Reading the interface between a minibinder and an acyl carrier protein

The surface this binder covers is a mostly helical face of an acyl carrier protein from Actinomycetes. It holds a hydrophobic patch of valine, methionine, phenylalanine and isoleucine, with acidic and basic side chains around it. Every structure and binding effect described here is inferred by computation, and none has been measured.

The target has this sequence: MSLTTEQLIADVADVLYIEPKEIDYELSLRDQGMDSVRLMDLVERWRTAGLDRIDFITLAEDSRLAHWIEVVEKLQAGEEVAS

The starting design is a helical minibinder of 94 residues: PSRRERRRLIRMLRRFLRRFKELVKRAVEKHLRENPDLSREEIRELRKKTKAFLREHKREIEEYAKRPNLTEDSVRRFIDKQFEDLFEFVKENM

Predicted starting complex, target first:
């Protein structure tokens, strides 16, 4: 597992300069201080951590933390399935 | 803005341009992998449109960087607008 949910949440809080408990999971992160620069920083960080297939456009299309958690969980589960 | 702050903002724009180019290249490569039946003509047209898109946005970023009144907020908003154009480009062509 390249990125735990706990670490994902901490990374988001870090780029927003807030505490993890302050994040609203269902409100768009763009309404909580996220922008494209911060998102690209996160994508680069997560690719370095091993999520090579994480996709900026997918995250930007729906920028709720709940959605991002789901996307990352699916990516890491999908790494085990060859077709 | 101070000379130090302006230099930082210019570095932010340069890093953005590099990342923007990489993102476009990744989007094109993903599209080609997902659509192996694209004809040579379709691939050529996509590459032509992509080259033109990148050339125009590079020009816009370079002109924006010359502005004397850059602020962190204005630079971040400018970058957001460039990504909005990218999302539209991808939707229309990929």
């Amino acid at each position: 597992m390249s990125l735990t949910t706990e670490q994902l949440i901490a990374d988001v809080a870090d780029v927003l300069y807030i505490e993890p408990k302050e994040i609203d999971y269902e409100l768009s992160l763009r309404d909580q201080g996220m922008d494209s620069v911060r998102l690209m920083d996160l994508v680069e960080r997560w690719r370095t951590a091993g999520l090579d297939r994480i996709d900026f456009i997918t995250l930007a299309e729906d920028s709720r933390l709940a959605h991002w958690i789901e996307v990352v969980e699916k990516l890491q589960a999908g790494e085990e399935v060859a077709s | 803005p101070s000379r130090r702050e302006r230099r930082r903002l210019i570095r932010m724009l340069r890093r953005f341009l590099r990342r923007f180019k990489e993102l476009v290249k990744r989007a094109v490569e993903k599209h080609l992998r997902e659509n192996p039946d694209l004809s040579r003509e379709e691939i050529r047209e996509l590459r032509k449109k992509t080259k033109a898109f990148l050339r125009e946005h590079k020009r816009e970023i370079e002109e924006y960087a010359k502005r004397p009144n850059l602020t962190e907020d204005s630079v971040r908003r400018f970058i957001d607008k460039q990504f909005e154009d990218l999302f539209e480009f991808v939707k229309e062509n990929m």

The binder lays its first and third helices across the patch formed by the target's V37, M40, F56 and I57. Each round makes one mutation in the reference, meaning the best design so far, and compares the two.

Binder D80, on the third helix, forms a salt bridge with target R30 and hydrogen bonds with the side chain and backbone of target S36. What would you predict for target engagement after D80H? Probably much weaker engagement, so the starting design remains the reference. The mutant cannot be placed reliably on the target. Histidine is bulkier and usually neutral, and likely cannot reproduce what the small carboxylate does here.

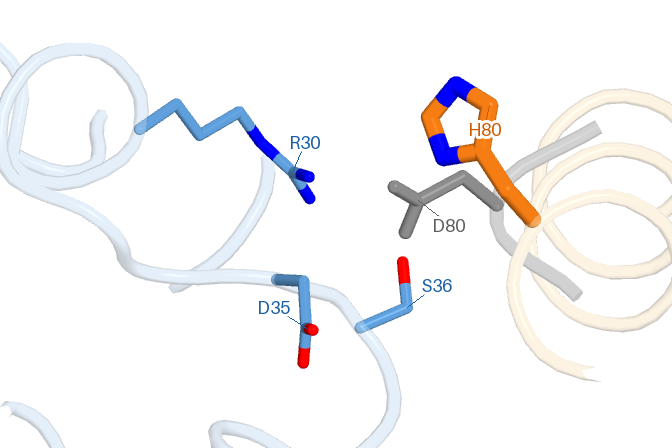
D80H is shown with target R30, D35 and S36, with the old side chain in gray, the new one in orange and the target's residues in blue. Only one of the repeated predictions is pictured each time, with dashes for its possible hydrogen bonds; the text follows the consensus of the predictions, so the two can differ.

One turn along, binder F83 rests against target S36, M40 and F56. Is the F83D variant better, worse or the same as the reference for binding? Far worse, by prediction, and it is dropped. No dependable arrangement of the complex emerges. A plausible cause is that aspartate removes a large nonpolar surface and puts a charge where it would be costly to bury.

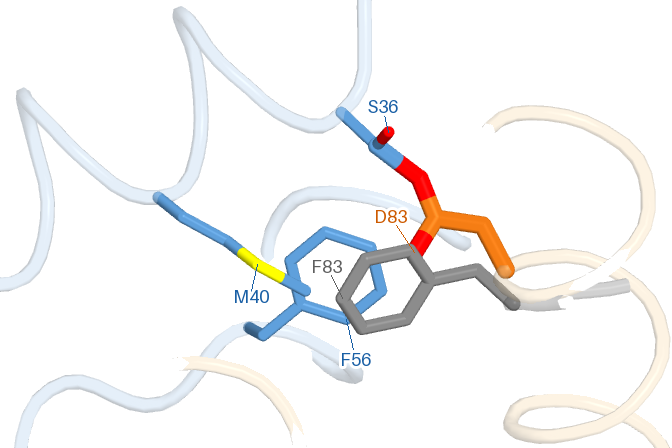
F83D is shown with target S36, M40 and F56.

Binder F87 lies against target F56, I57 and A60. What does F87E do to the strength of the complex? It is predicted to strengthen it, and the mutant becomes the reference. The glutamate only grazes target R30 and A60, so its contacts do not explain the gain. Perhaps this position is exposed enough to prefer a side chain with a polar end.

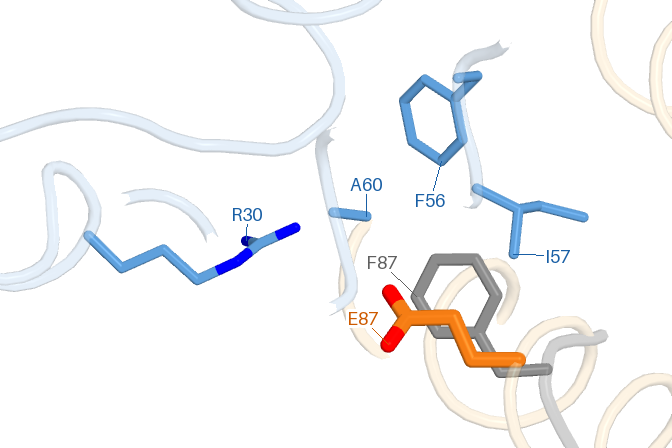
F87E is shown with target R30, F56, I57 and A60.

On the first helix, binder L23 touches target M40 and F56. How does L23E look for binding? Promising: predicted binding improves, and E23 is carried forward. The glutamate still touches both residues and adds a salt bridge to target R47. Its carbon stem apparently preserves the packing while its tip offers the arginine a polar partner, which leucine cannot do.

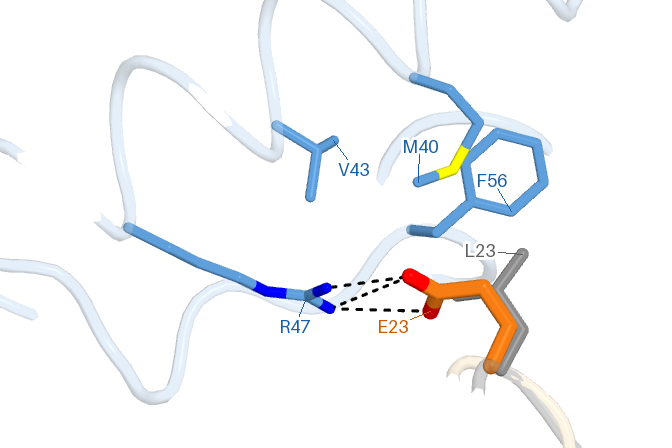
L23E is shown with target M40, V43, R47 and F56.

Binder E62, on the second helix, has no lasting contact with the target. Should you prioritize E62K when choosing binders to make? There is no particular reason to, as predicted binding is about the same, and E62 stays. Binder R19 gains packing against target D41, but the lysine finds no partner, probably because it is too far from the target.

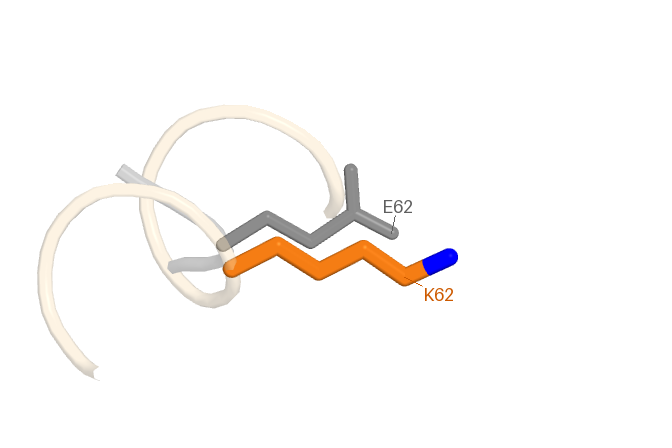
E62K is shown with no target residue near enough to draw.

Binder K30, on the first helix, just brushes target D55 and T58. What consequence do you expect from K30Y? Probably weaker engagement, so the lysine is kept. The tyrosine settles against nothing on the target. Even a loosely placed positive charge may be useful near the acidic D55, and a neutral ring would forfeit that attraction.

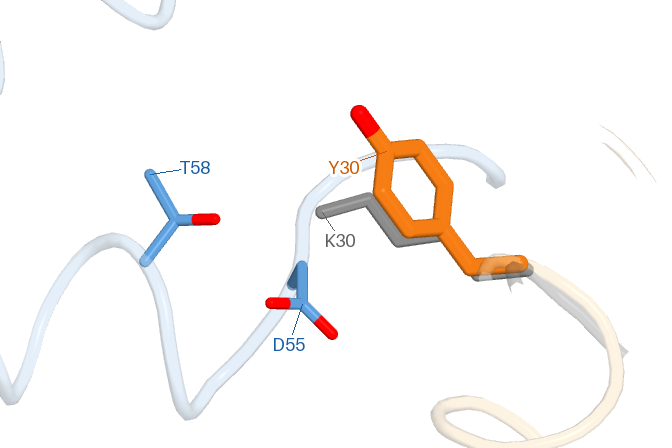
K30Y is shown with target D55 and T58.

Farther along that helix, binder E34 makes no consistent target contact. Is E34L better, worse or the same for binding? Better, in the prediction, and L34 joins the reference. The leucine packs against target E80. Elsewhere, binder E23 gains a hydrogen bond to the backbone of target F56, and binder K30 gains hydrogen bonds to target T58 and the backbone of V81. Removing a negative charge near the target's E80 may let this end of the helix sit closer.

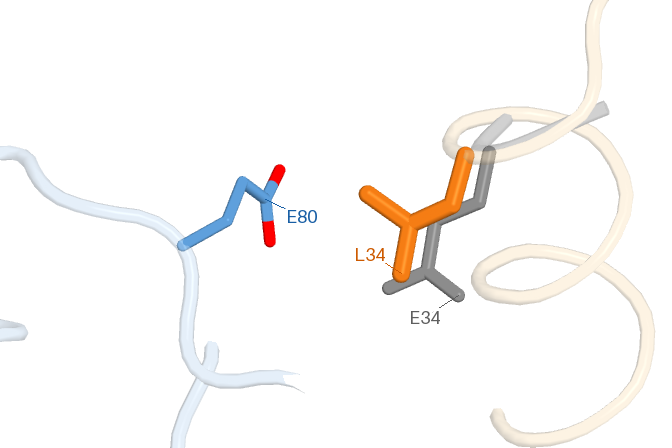
E34L is shown with target E80.

Binder T50 sits on the second helix, off the interface. What does T50A do to the strength of the complex? Nothing notable is predicted, and the reference stands. The alanine is also out of contact, which likely explains the tolerance. A salt bridge between binder R19 and target E44 disappears without evident cost.

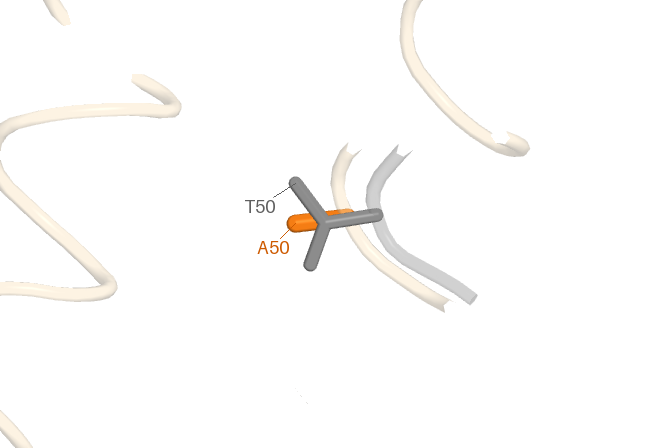
T50A is shown with no target residue in drawing range.

Binder F20 belongs to the first helix but has no steady hold on the target. How does F20L look? Unremarkable, with computed binding about level, so F20 remains. The leucine makes no steady contact either, though its neighbors shift. Binder F16 now meets target V37 and M40, while target E44 loses its bridge to binder R19 and lies near the like charge of binder E23. These changes may offset one another.

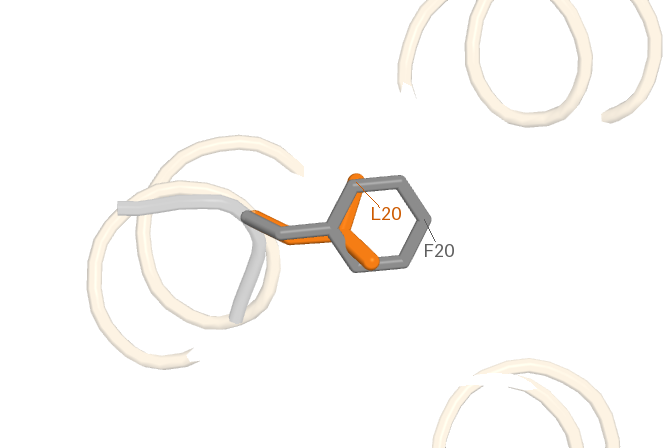
F20L is shown with no target residue close enough to appear.

Binder E84, on the third helix, has no regular partner on the target. Does E84D deserve priority? Not especially: expected binding hardly moves, and the mutation is set aside. Aspartate keeps the charge on a shorter stem and likewise has no partner, so the target probably encounters little difference.

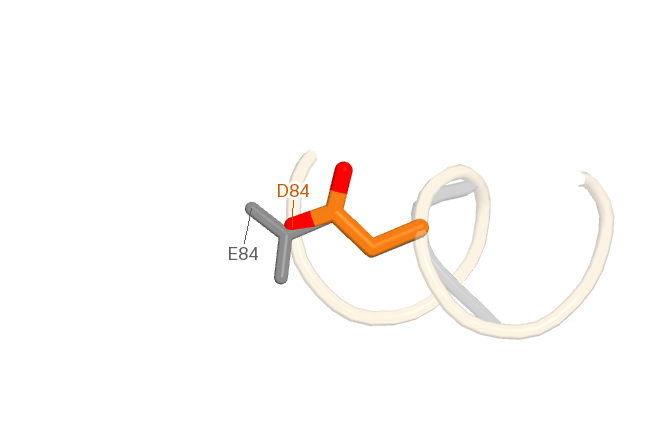
E84D is shown with no target residue near enough to draw.

Binder N69 lies in a loop, clear of the target. What do you predict for N69D? Probably no change in engagement, and the reference keeps N69. The aspartate stays clear too, so its added charge presumably has little to act on.

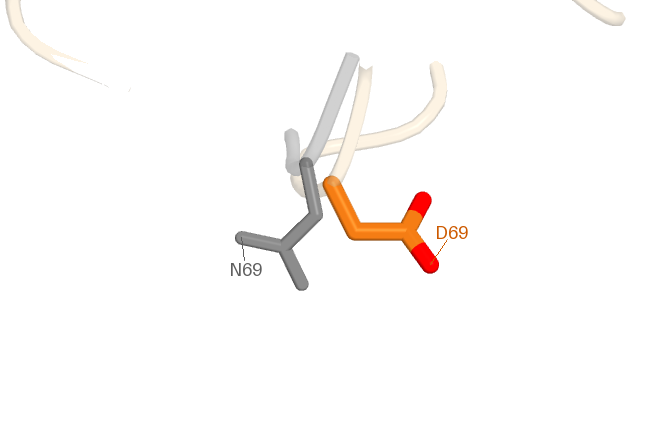
N69D is shown with no target residue in drawing range.

Binder E23 now packs against target M40 and F56, bridges to R47 and hydrogen bonds to the F56 backbone. Is E23P better, worse or the same? Its predicted binding is worse, and E23 is retained. Proline touches target M40, F56 and I57 but makes neither polar link. Binder R26 loses its bridge to target D52, and binder K30 its links to target D55 and T58. New bridges from binder R15 to target E44 and binder E22 to target R47 seem not to compensate. Proline also lacks the backbone hydrogen that a helix uses, so it may distort this stretch.

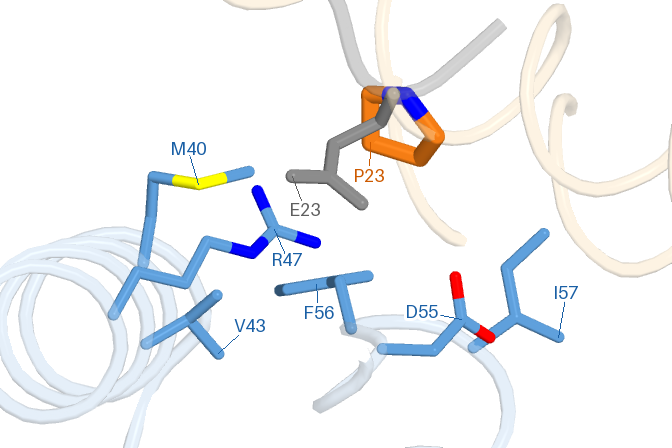
E23P is shown with target M40, V43, R47, D55, F56 and I57.

Starting from the same glutamate and its contacts with target M40, R47 and F56, what does E23Q do to the complex? Nothing notable to its predicted strength, so E23 stays. Glutamine keeps the packing and hydrogen bonds to R47, although the link to the F56 backbone goes. Target E44 gains a bridge to binder R15 and a like-charged neighbor in binder E22. Taken with leucine and proline, this suggests that a polar partner for R47 matters more than a full charge.

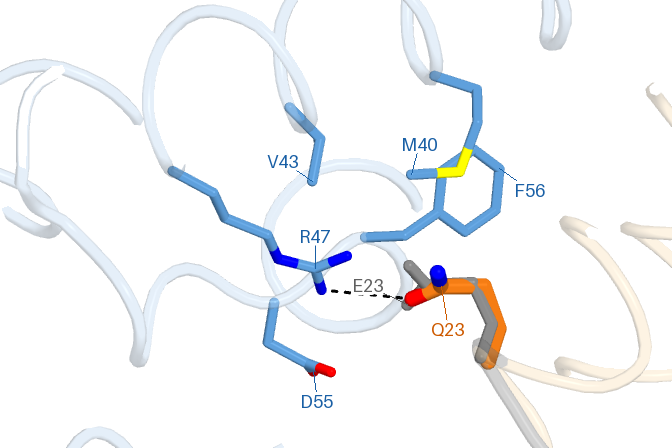
E23Q is shown with target M40, V43, R47, D55 and F56.

In the current reference, binder E87 leans on target A60. How does E87Y look for binding? Much the same in the prediction, and it is not adopted. Tyrosine packs against target I57 and E61 and hydrogen bonds to E61. Binder K91 gains links to target E61 and the S83 backbone, while binder K30 lets go of target S83 and binder L86 of target I57. A ring is evidently tolerated, so what phenylalanine lacks here may be a polar tip.

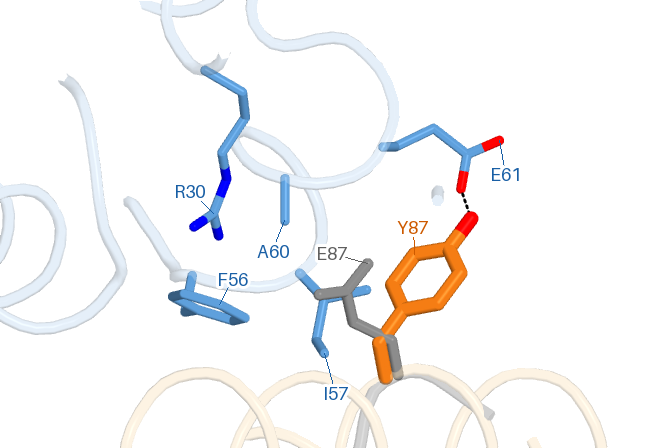
E87Y is shown with target R30, F56, I57, A60 and E61.

Binder R19, on the first helix, lies against target M40 and E44 and forms salt bridges with D41 and E44. Should R19K move up your list of binders to make? No need, since modelled binding is essentially unchanged, and R19 stays. Lysine makes the same contacts, suggesting that either long, positive side chain serves.

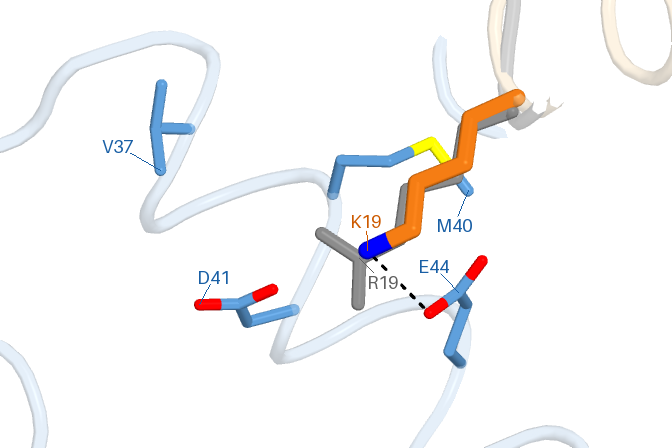
R19K is shown with target V37, M40, D41 and E44.

Binder L86, on the third helix, packs against target I57. What follows for engagement from L86A? Probably no real change, and the leucine is kept. Alanine scarcely reaches I57. Binder R19 loses its bridge to target D41 and nears the like charge of target R47, which gains a bridge to binder E22. The leucine's contact may be dispensable because binder V90 also covers I57.

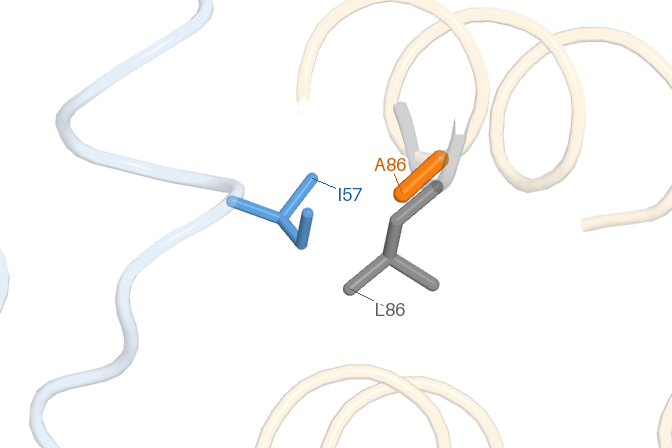
L86A is shown with target I57.

Binder R76, on the third helix, bridges to target D35 and rests on V37, but sits near the target's positive R38. Is R76E better, worse or the same for binding? Worse, as computed, so R76 remains. The glutamate loses the bridge and the packing, and puts a negative charge beside D35. That likely outweighs both the relief near R38 and a new contact between binder L34 and target A82.

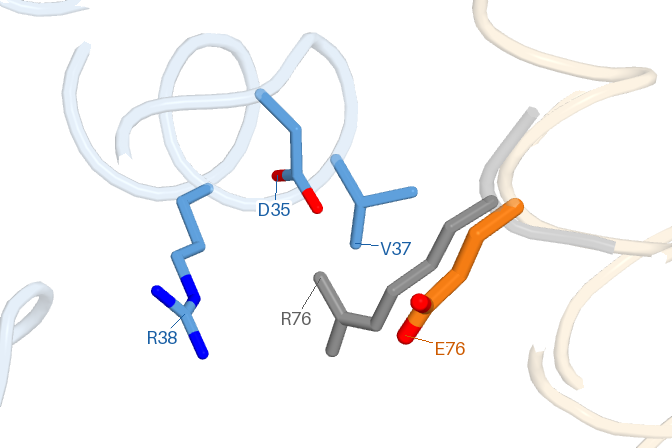
R76E is shown with target D35, V37 and R38.

The best design overall carries F87E, L23E and E34L. It is predicted to bind far better than the starting design, and its interface is modelled with confidence.

Its sequence is: PSRRERRRLIRMLRRFLRRFKEEVKRAVEKHLRLNPDLSREEIRELRKKTKAFLREHKREIEEYAKRPNLTEDSVRRFIDKQFEDLEEFVKENM

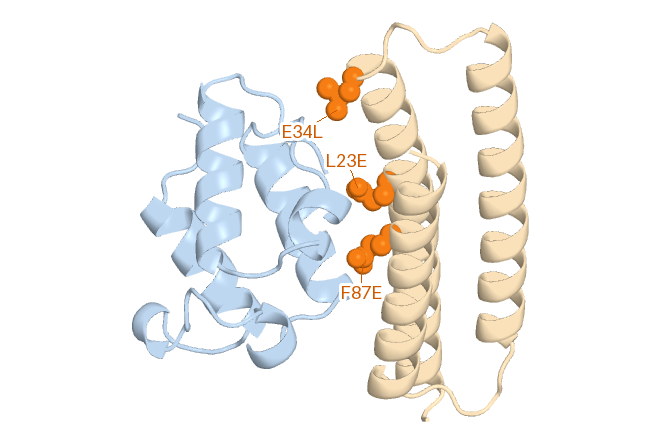
The whole final complex is shown with the target in pale blue, the binder in pale orange and the side chains that differ from the start as orange spheres.

Against this target, the predictions favor a hydrophobic center bordered by well-matched polar groups. On the binder's third helix, that means phenylalanine at 83 over target M40 and F56, aspartate at 80 for target R30 and S36, and arginine at 76 for target D35. Binder I79 and V90 add nonpolar packing, though neither is tested by mutation.

On the binder's first helix, they favor arginine or lysine at 19 for target D41 and E44, glutamate or glutamine at 23 for target R47, lysine at 30 near target D55, and leucine over glutamate at 34. Binder position 87 does well with a polar tip, and 86 can be small. The changes they argue against are histidine at 80, an acid at 83 or 76, tyrosine at 30 and proline at 23.